The surface this binder covers is a patchwork of loops and helices, with aromatic and aliphatic side chains lying among polar and charged ones. It belongs to a DUF1638 domain-containing protein from Candidatus Hydrogenedentes.

Here is the target: MHFKVIACEVLTREVCWCVARSPHTVDLEFTTKGEHNVPARLQQRLQERVFAPAPEEVVYDAVLLVYGLCGNAVRGLKAPAGCPLVIPRAHDCTTLFLGSQEAYQKHFGANPSQMWASVGYSERGKSVLSDMDMRFFFPDGISVAEVIERYGEENAQYLLDTLTKCPDYADIPFLHMPETHVPEIAEKIRRHVEGTGKALRTIQGDIRLIQGLLSGNWPEEEYLVVPPGSRIEGVYDGCEIVRAIAEEK

And here is our starting point, a 90-residue minibinder: MKENEEIIAVIVIMAQGGLEPGLRLDLLKVKKSEAEKFIESQKKYYPGSPSVVAEADEEKLKEAIKETFGEDELLFEFFMDLIEDKLKDL

Predicted structure:
């Protein structure tokens, strides 16, 4: 088969590892990780990429999204006219690194806002560990410094504490992907976390959801196949996660 | 078109985790007939995370802030400042 794959850049290593082992022809496209902070913009760019005409002489058998629900970013995406759109049943990128919704619930279900690290995430920008105290992201490019200027330092700290429920975590999860591990990056992360007085707690990741997506075998329990004439709708239950809805008329 | 086809705006503000913690603000268009169910589903999306989810209307947003944070004047001021430009563009 011939697939078009659209993925977040933080999954570049995992996607490329799976593509190199796939018997299928794959055309790859990546989006930047910063677009998660503007879901409407991410949704628009994903739809444009899904609808982009195939190169001359190319017929895609499917368009594959290496995304989860990702905070409604994929809500309303329409399948292209000529082939299905396929997405894993995943809450977000955390689920894709962990390999199942069950693993997500085990490690993050009680603390969905918990900070974590991975090789792929940390290499794609400033390490959160070096800029963390000033990297609480507000919408529309508002900075922590602007919040301090408007409300004062004590009020800004109260807002940050309340909005993040910033518990004093004793450790930071590291999502370990054996297939794509880069020891130099992992060690840099460890030294930084330990330098802040916290421990780095390794969680064993699993590439199976990404690998299964690119295999072209899509069991209904783990993947949504969106046929032409349908769009993605969110199912906010932690089990189905996404559903295909036929377009009206 | 019927009134069931009326499209309204819903504001969704949720905390997010990962390497870039922060607030995600989204303005979503939904059918008026489906809005109440949609709003309720968004409130359940991140159990244990702070959220403000309501129709893009000042009084409804005020009520949503009170539902999540009580009568906190600083949080109310912050959220109203945050969404001011969004409401003006409607």
């Amino acid at each position: 088969m011939h697939f078009k794959v659209i993925a977040c850049e933080v999954l570049t290593r995992e996607v490329c590892w799976c593509v190199a082992r796939s018997p299928h022809t794959v055309d790859l496209e990546f989006t930047t990780k910063g677009e998660h902070n503007v879901p409407a913009r991410l949704q628009q760019r994903l739809q444009e990429r899904v609808f982009a005409p195939a190169p001359e002489e190319v017929v895609y058998d499917a368009v594959l999204l290496v995304y989860g629900l990702c905070g409604n970013a994929v809500r309303g995406l329409k399948a292209p006219a000529g082939c299905p759109l396929v997405i894993p049943r995943a809450h977000d990128c955390t689920t894709l690194f962990l390999g199942s919704q069950e693993a997500y619930q085990k490690h993050f279900g009680a603390n969905p806002s918990q900070m974590w690290a991975s090789v792929g995430y940390s290499e794609r920008g400033k390490s959160v560990l070096s800029d963390m105290d000033m990297r609480f992201f507000f919408p529309d490019g508002i900075s922590v410094a602007e919040v301090i200027e408007r409300y004062g330092e004590e009020n800004a700290q109260y807002l940050l504490d309340t909005l993040t429920k910033c518990p004093d975590y004793a450790d930071i999860p590291f999502l370990h992907m054996p297939e794509t591990h880069v020891p130099e990056i992992a060690e840099k992360i460890r030294r930084h976390v330990e330098g802040t007085g916290k421990a780095l707690r390794t969680i064993q990741g699993d590439i199976r959801l990404i690998q299964g997506l690119l295999s072209g075998n899509w069991p209904e329990e783990e993947y949504l196949v969106v046929p032409p004439g349908s769009r993605i709708e969110g199912v906010y239950d932690g089990c189905e996660i996404v559903r295909a809805i036929a377009e009206e008329k | 078109m019927k009134e069931n086809e009326e499209i309204i705006a819903v504001i969704v503000i949720m905390a997010q985790g990962g390497l870039e913690p922060g607030l995600r603000l989204d303005l979503l268009k939904v059918k008026k007939s489906e809005a109440e169910k949609f709003i309720e589903s968004q409130k359940k999306y991140y159990p244990g995370s702070p959220s403000v989810v309501a129709e893009a209307d000042e009084e409804k947003l005020k009520e949503a802030i009170k539902e999540t944070f009580g009568e906190d004047e600083l949080l109310f001021e912050f959220f109203m400042d945050l969404i001011e430009d969004k409401l003006k563009d409607l």

Every structure and outcome you will meet is computed, and none is measured. Each step alters the binder, working from the best design so far, the current lead.

We begin with Ala15Leu, in the first strand, where alanine only grazes target Ser113 and Leu163. The substitution neither helps nor hurts predicted binding. Leucine reaches target Phe136 and Leu163, but binder Tyr46 leaves target His91, so gains and losses may cancel. We keep alanine.

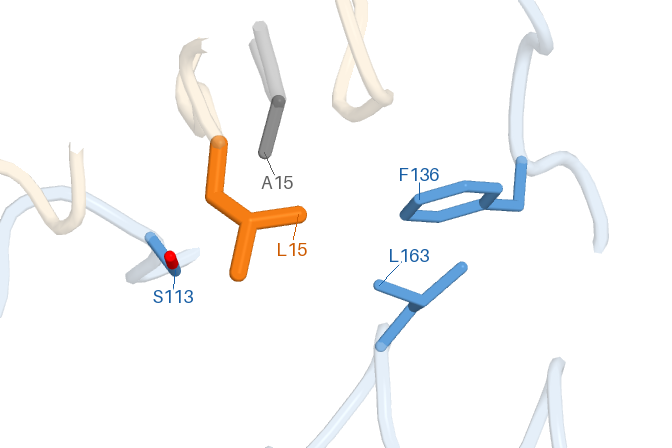
Ala15Leu near target Ser113, Phe136 and Leu163, with the old side chain gray, the new one orange and target residues blue. Only one of the repeated predictions is pictured each time, with dashes for its possible hydrogen bonds; the text counts only contacts that most of the models share.

Next is Leu25Pro/Leu28Ile, in the second strand. Leu25 rests on target Pro139, and Leu28 brushes target Asn72. With this pair, the modelled complex seems far more loosely bound, and we discard it. No reliable pose emerges to inspect. Proline lacks the amide hydrogen that strands use for pairing, making it the natural suspect, although the two substitutions are not separated.

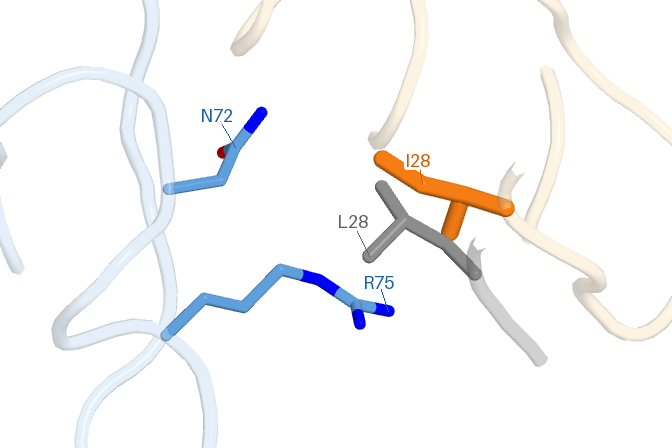
Leu28Ile, laid onto the earlier pose, beside target Asn72 and Arg75.

Now consider Leu19Thr/Gly22Ile, in the loop between those strands. Leu19 lies against target Trp116, Ala117, Tyr121 and Val128, while Gly22 skims target Phe136 and Phe137. In our computational screen, the pair is predicted to leave binding about unchanged. The smaller threonine hardly reaches target Met115 and Trp116, but isoleucine meets target Asn37, perhaps compensating. The current lead stands.

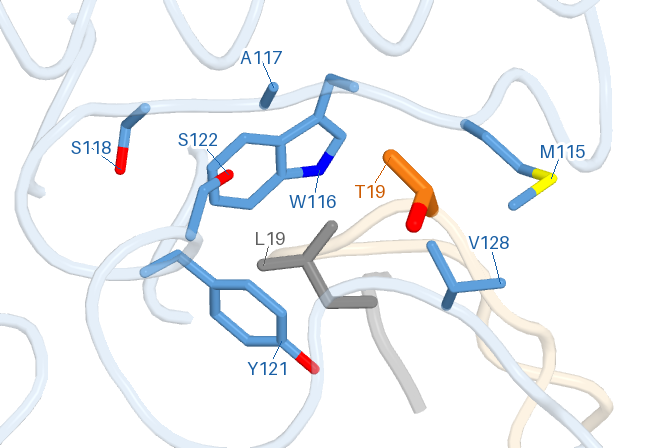
Leu19Thr among target Met115, Trp116, Ala117, Tyr121 and Val128.

Tyr45Phe removes a hydroxyl from a first-helix ring nestled against target Leu69, His91 and Tyr236. Predicted affinity is maintained. Phenylalanine keeps those partners, adds target Ile241 and hydrogen-bonds through its backbone to His91. The ring probably matters more than the hydroxyl, but with nothing gained, tyrosine stays.

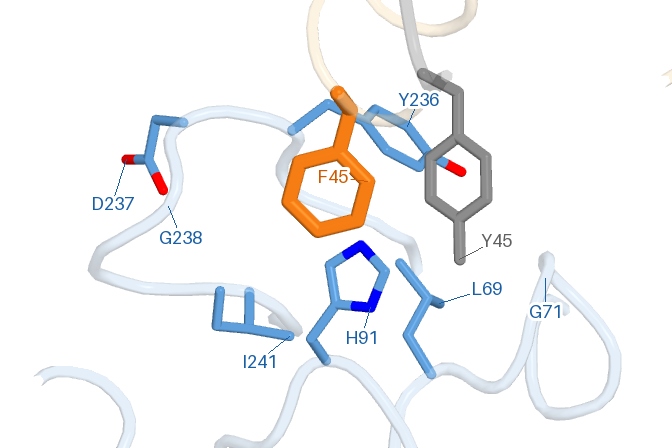
Tyr45Phe beside target Leu69, His91, Tyr236 and Ile241.

Pro21Glu/Asp72Asn changes two loops. Pro21 lightly touches target Met115, Arg135, Phe136 and Phe137, and Asp72 lies against and hydrogen-bonds to target Tyr158. By prediction, this likely makes a looser binder, so we set it aside. Asn72 preserves both interactions, while Glu21 just reaches target Met132. The pose shifts, and binder Glu20 loses its salt bridge to target Lys33. That points tentatively to position 21.

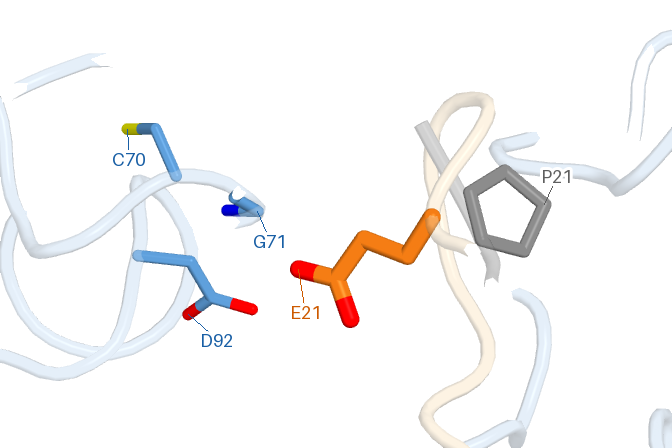
Pro21Glu, with the old binder laid onto the new pose, near target Cys70, Gly71 and Asp92.

Arg24Glu/Leu25Asp replaces second-strand residues that sit on target Pro39 and Pro139, respectively. When the pair enters the current lead, computed binding declines, and we drop it. Glu24 only grazes target Asn72, and the pose moves. Asp25 still meets Pro139 but brings its negative charge close to target Asp140, so repulsion plausibly contributes.

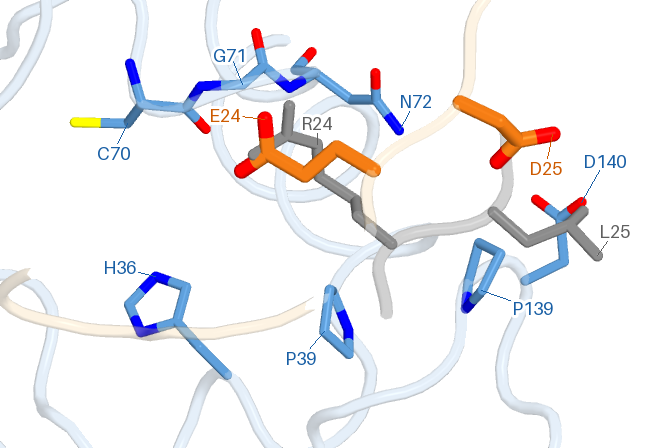
Arg24Glu/Leu25Asp with target Pro39, Asn72, Pro139 and Asp140.

Gly18Pro takes us back to the loop, where glycine makes only glancing contact with target Ser113 through Trp116. On evaluation, it helps predicted binding, and this becomes the current lead. Proline settles against target Thr94 and Trp116, with a backbone hydrogen bond to the latter. Binder Tyr45 and Tyr46 also gain hydrogen bonds, to target His91 and Asp92 respectively. Proline's ring probably supplies nonpolar surface while stiffening the loop.

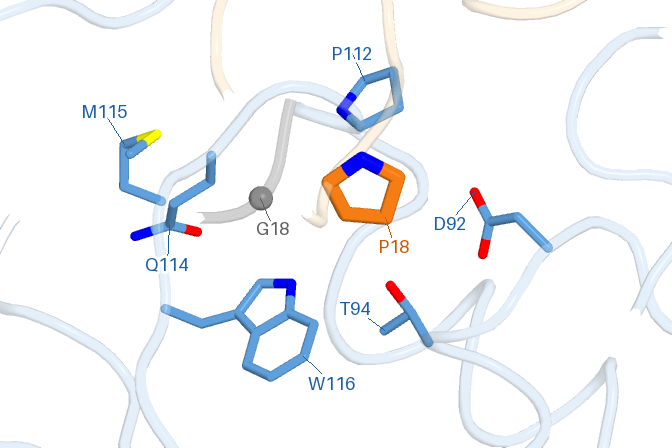
Gly18Pro beside target Asp92, Thr94 and Trp116.

In the third helix, Phe78Leu replaces a ring surrounded by target Phe138, Tyr151, Leu159 and Leu163. The modelled complex seems more loosely bound. Leucine holds the first three partners but loses Leu163, and binder Leu75 leaves target Thr162. This hydrophobic patch appears to need the larger side chain, so phenylalanine remains.

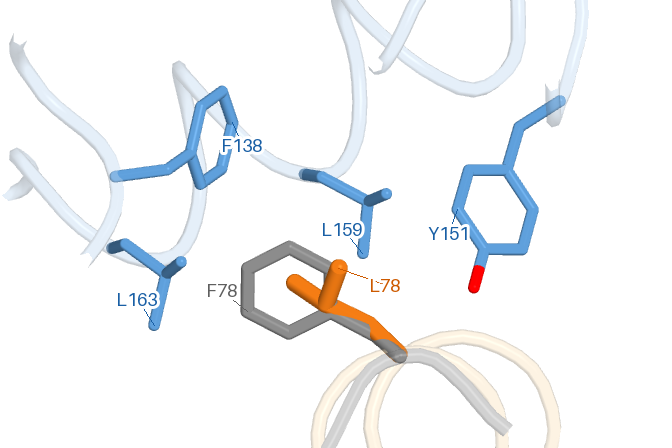
Phe78Leu among target Phe138, Tyr151, Leu159 and Leu163.

Glu34Gln neutralizes a first-helix residue lying near the like charge of target Glu233. Our screen predicts weaker binding, and we retain glutamate. Glutamine scarcely touches target Glu233 and Arg243. Elsewhere, binder Pro18 gains packing while binder Tyr46 loses target Pro112. The contacts do not readily explain this result.

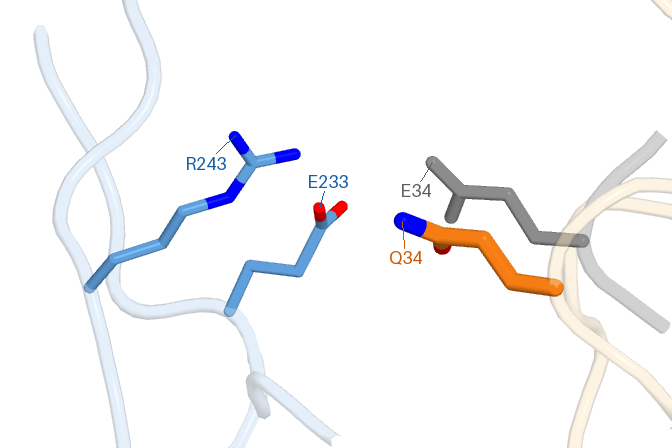
Glu34Gln near target Glu233 and Arg243.

Pro21Val changes a loop residue that now leans on target Met115. Expected affinity, with the current lead as reference, is maintained. Valine forms a backbone-to-backbone hydrogen bond with target Phe137, but the pose shifts and binder Leu19 leaves target Tyr121. It looks like an even trade, and proline stays.

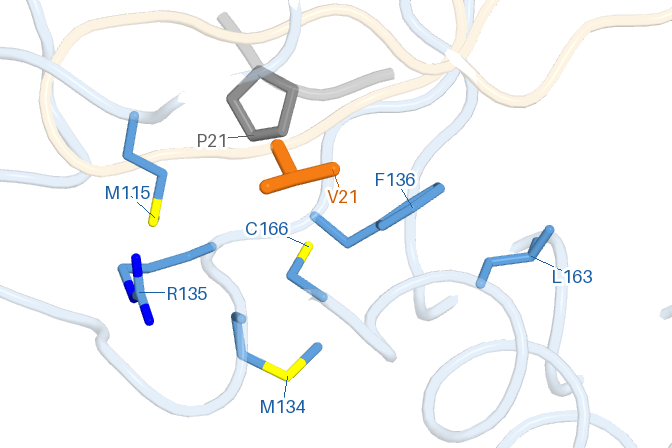
Pro21Val near target Met115, Arg135 and Phe136.

Take Arg24Gln/Ser41Asn. Arg24 lies along target Pro39 and Gly71, and Ser41, in the first helix, touches target Tyr236. The prediction is a far looser binder, which we leave behind. Gln24 and Asn41 hydrogen-bond to the target backbone at His36 and Tyr236, respectively. Yet the pose shifts, binder Gln42 loses target Asn72, and binder Tyr45 loses its packing with target Leu69 and its bond to Gly71. The new bonds seem to cost more than they return, though we cannot blame either substitution alone.

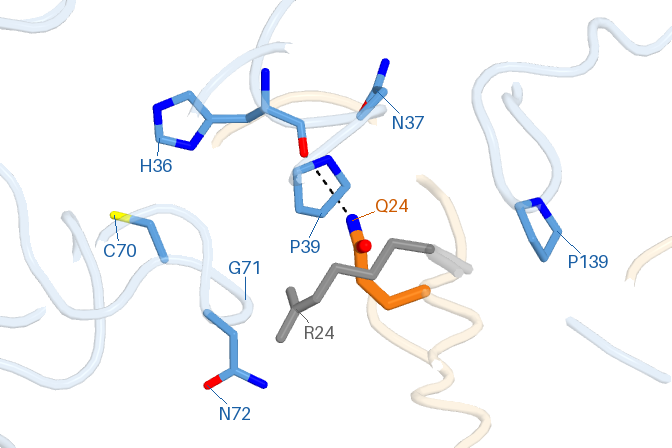
Arg24Gln with target His36, Pro39 and Gly71.

Ser49Gly removes the side chain of a loop residue that hydrogen-bonds to target Ser113. When it is introduced, modelled binding declines. Glycine barely reaches Ser113, and binder Tyr45 loses target Leu69 and Gly71. Serine may steady this loop and the neighboring ring, and we keep it.

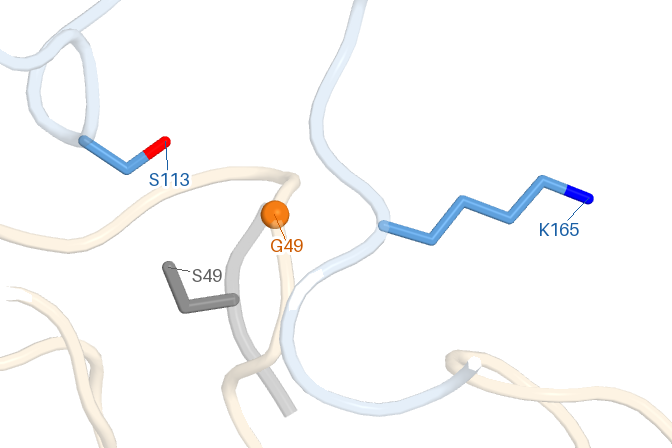
Ser49Gly near target Ser113 and Lys165.

Leu19Tyr enlarges a loop residue now touching target His36, Cys93, Trp116 and Tyr121, with a backbone hydrogen bond to Tyr121. It neither helps nor hurts computed binding. Tyrosine retains only the packing with Trp116 and Tyr121, so aromatic contact may offset the losses, or the position may simply be tolerant. Leucine stays.

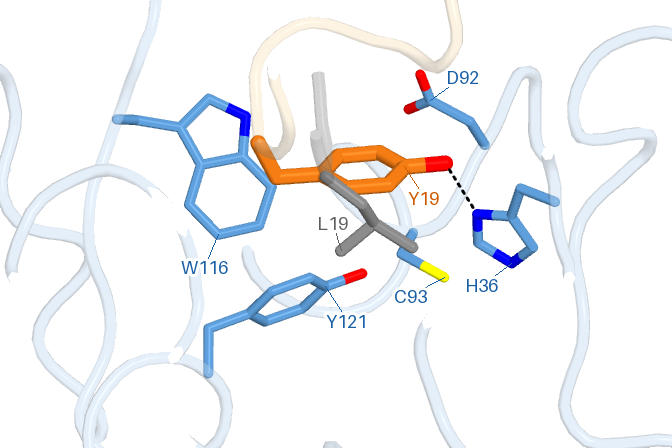
Leu19Tyr among target His36, Cys93, Trp116 and Tyr121.

Arg24Met/Lys86Glu replaces the strand arginine on target Pro39 and Gly71, along with a third-helix lysine that forms a salt bridge with target Asp140. The modelled complex seems more tightly bound, and this becomes the current lead. Methionine keeps Pro39, while Glu86 rests on target Pro139 and makes a backbone hydrogen bond to target Arg41. In the shifted pose, binder Glu20 pairs with target Lys126 and binder Leu23 engages target Asn37 and Phe137, although binder Tyr45 loses its hydrogen bonds to target His91. The benefit may come from this broader rearrangement, and the credit belongs to the pair.

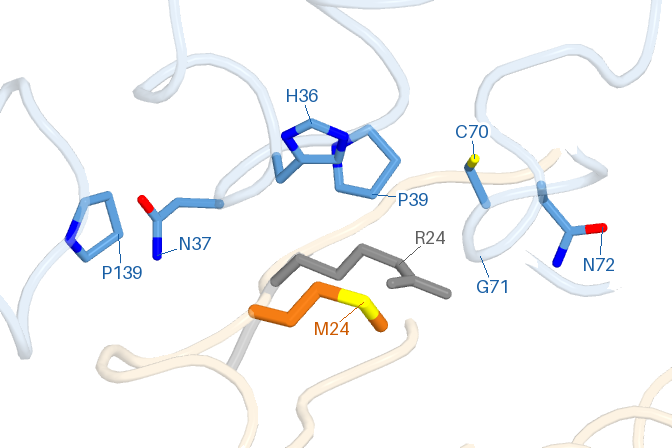
Arg24Met with target Asn37, Pro39 and Gly71.

Glu86Asp shortens the residue that now contacts target Pro139 and Arg41, keeping its charge. Our screen predicts much weaker binding, so glutamate stays. Aspartate makes no lasting target contact, binder Glu20 loses its salt bridge to target Lys126, and binder Asp26 loses its bond to the backbone of target Ala40. Charge alone is apparently insufficient; glutamate's reach, or its greater comfort in a helix, may matter.

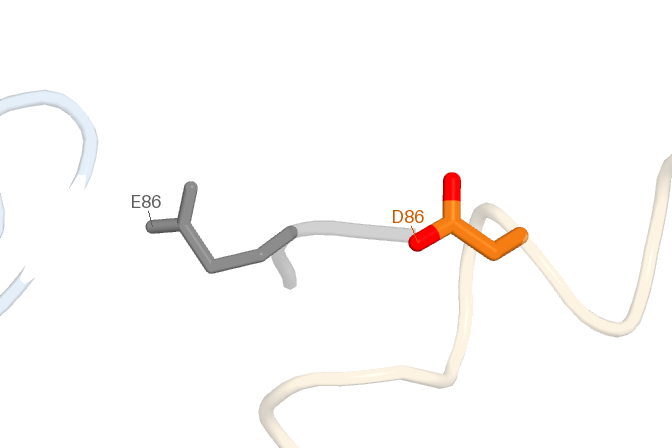
Glu86Asp, with the old binder laid onto the new pose and no target residue close enough to draw.

The best design overall therefore carries Gly18Pro/Arg24Met/Lys86Glu. It is predicted to bind far better than the start, with a confidently modelled interface.

Here is its sequence: MKENEEIIAVIVIMAQGPLEPGLMLDLLKVKKSEAEKFIESQKKYYPGSPSVVAEADEEKLKEAIKETFGEDELLFEFFMDLIEDELKDL

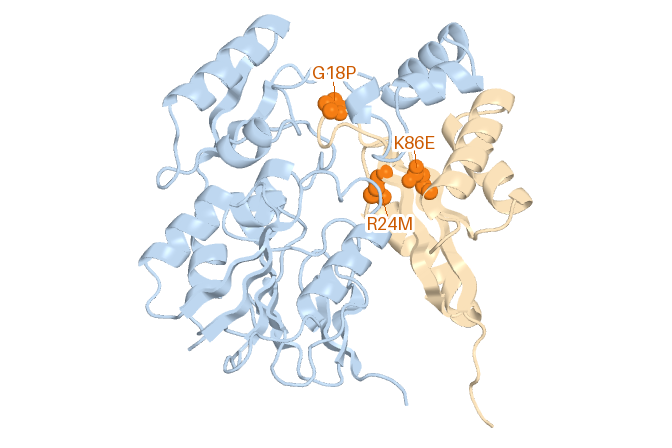
The final complex, with the target pale blue, the binder pale orange and the side chains that differ from the start as orange spheres.

So what does this target want? The predictions favor a large aromatic at binder position 78, flanked by Leu74, Leu75 and Phe79, covering the target patch around Leu159 and Leu163. They favor another ring, tyrosine or phenylalanine, at binder position 45, against target Leu69, His91 and Tyr236. In the binder's loops they prefer proline at 18 and a hydrogen-bonding serine at 49, with latitude at 19. They also favor methionine at 24 together with glutamate at 86, resting on target Pro39 and Pro139.

The predictions discourage shrinking binder positions 49, 78 or 86, and glutamine at 34. Less certainly, since these substitutions come in pairs, they discourage proline at 25, acidic residues at 21, 24 and 25, and new polar contacts bought at the expense of the packing around binder Tyr45.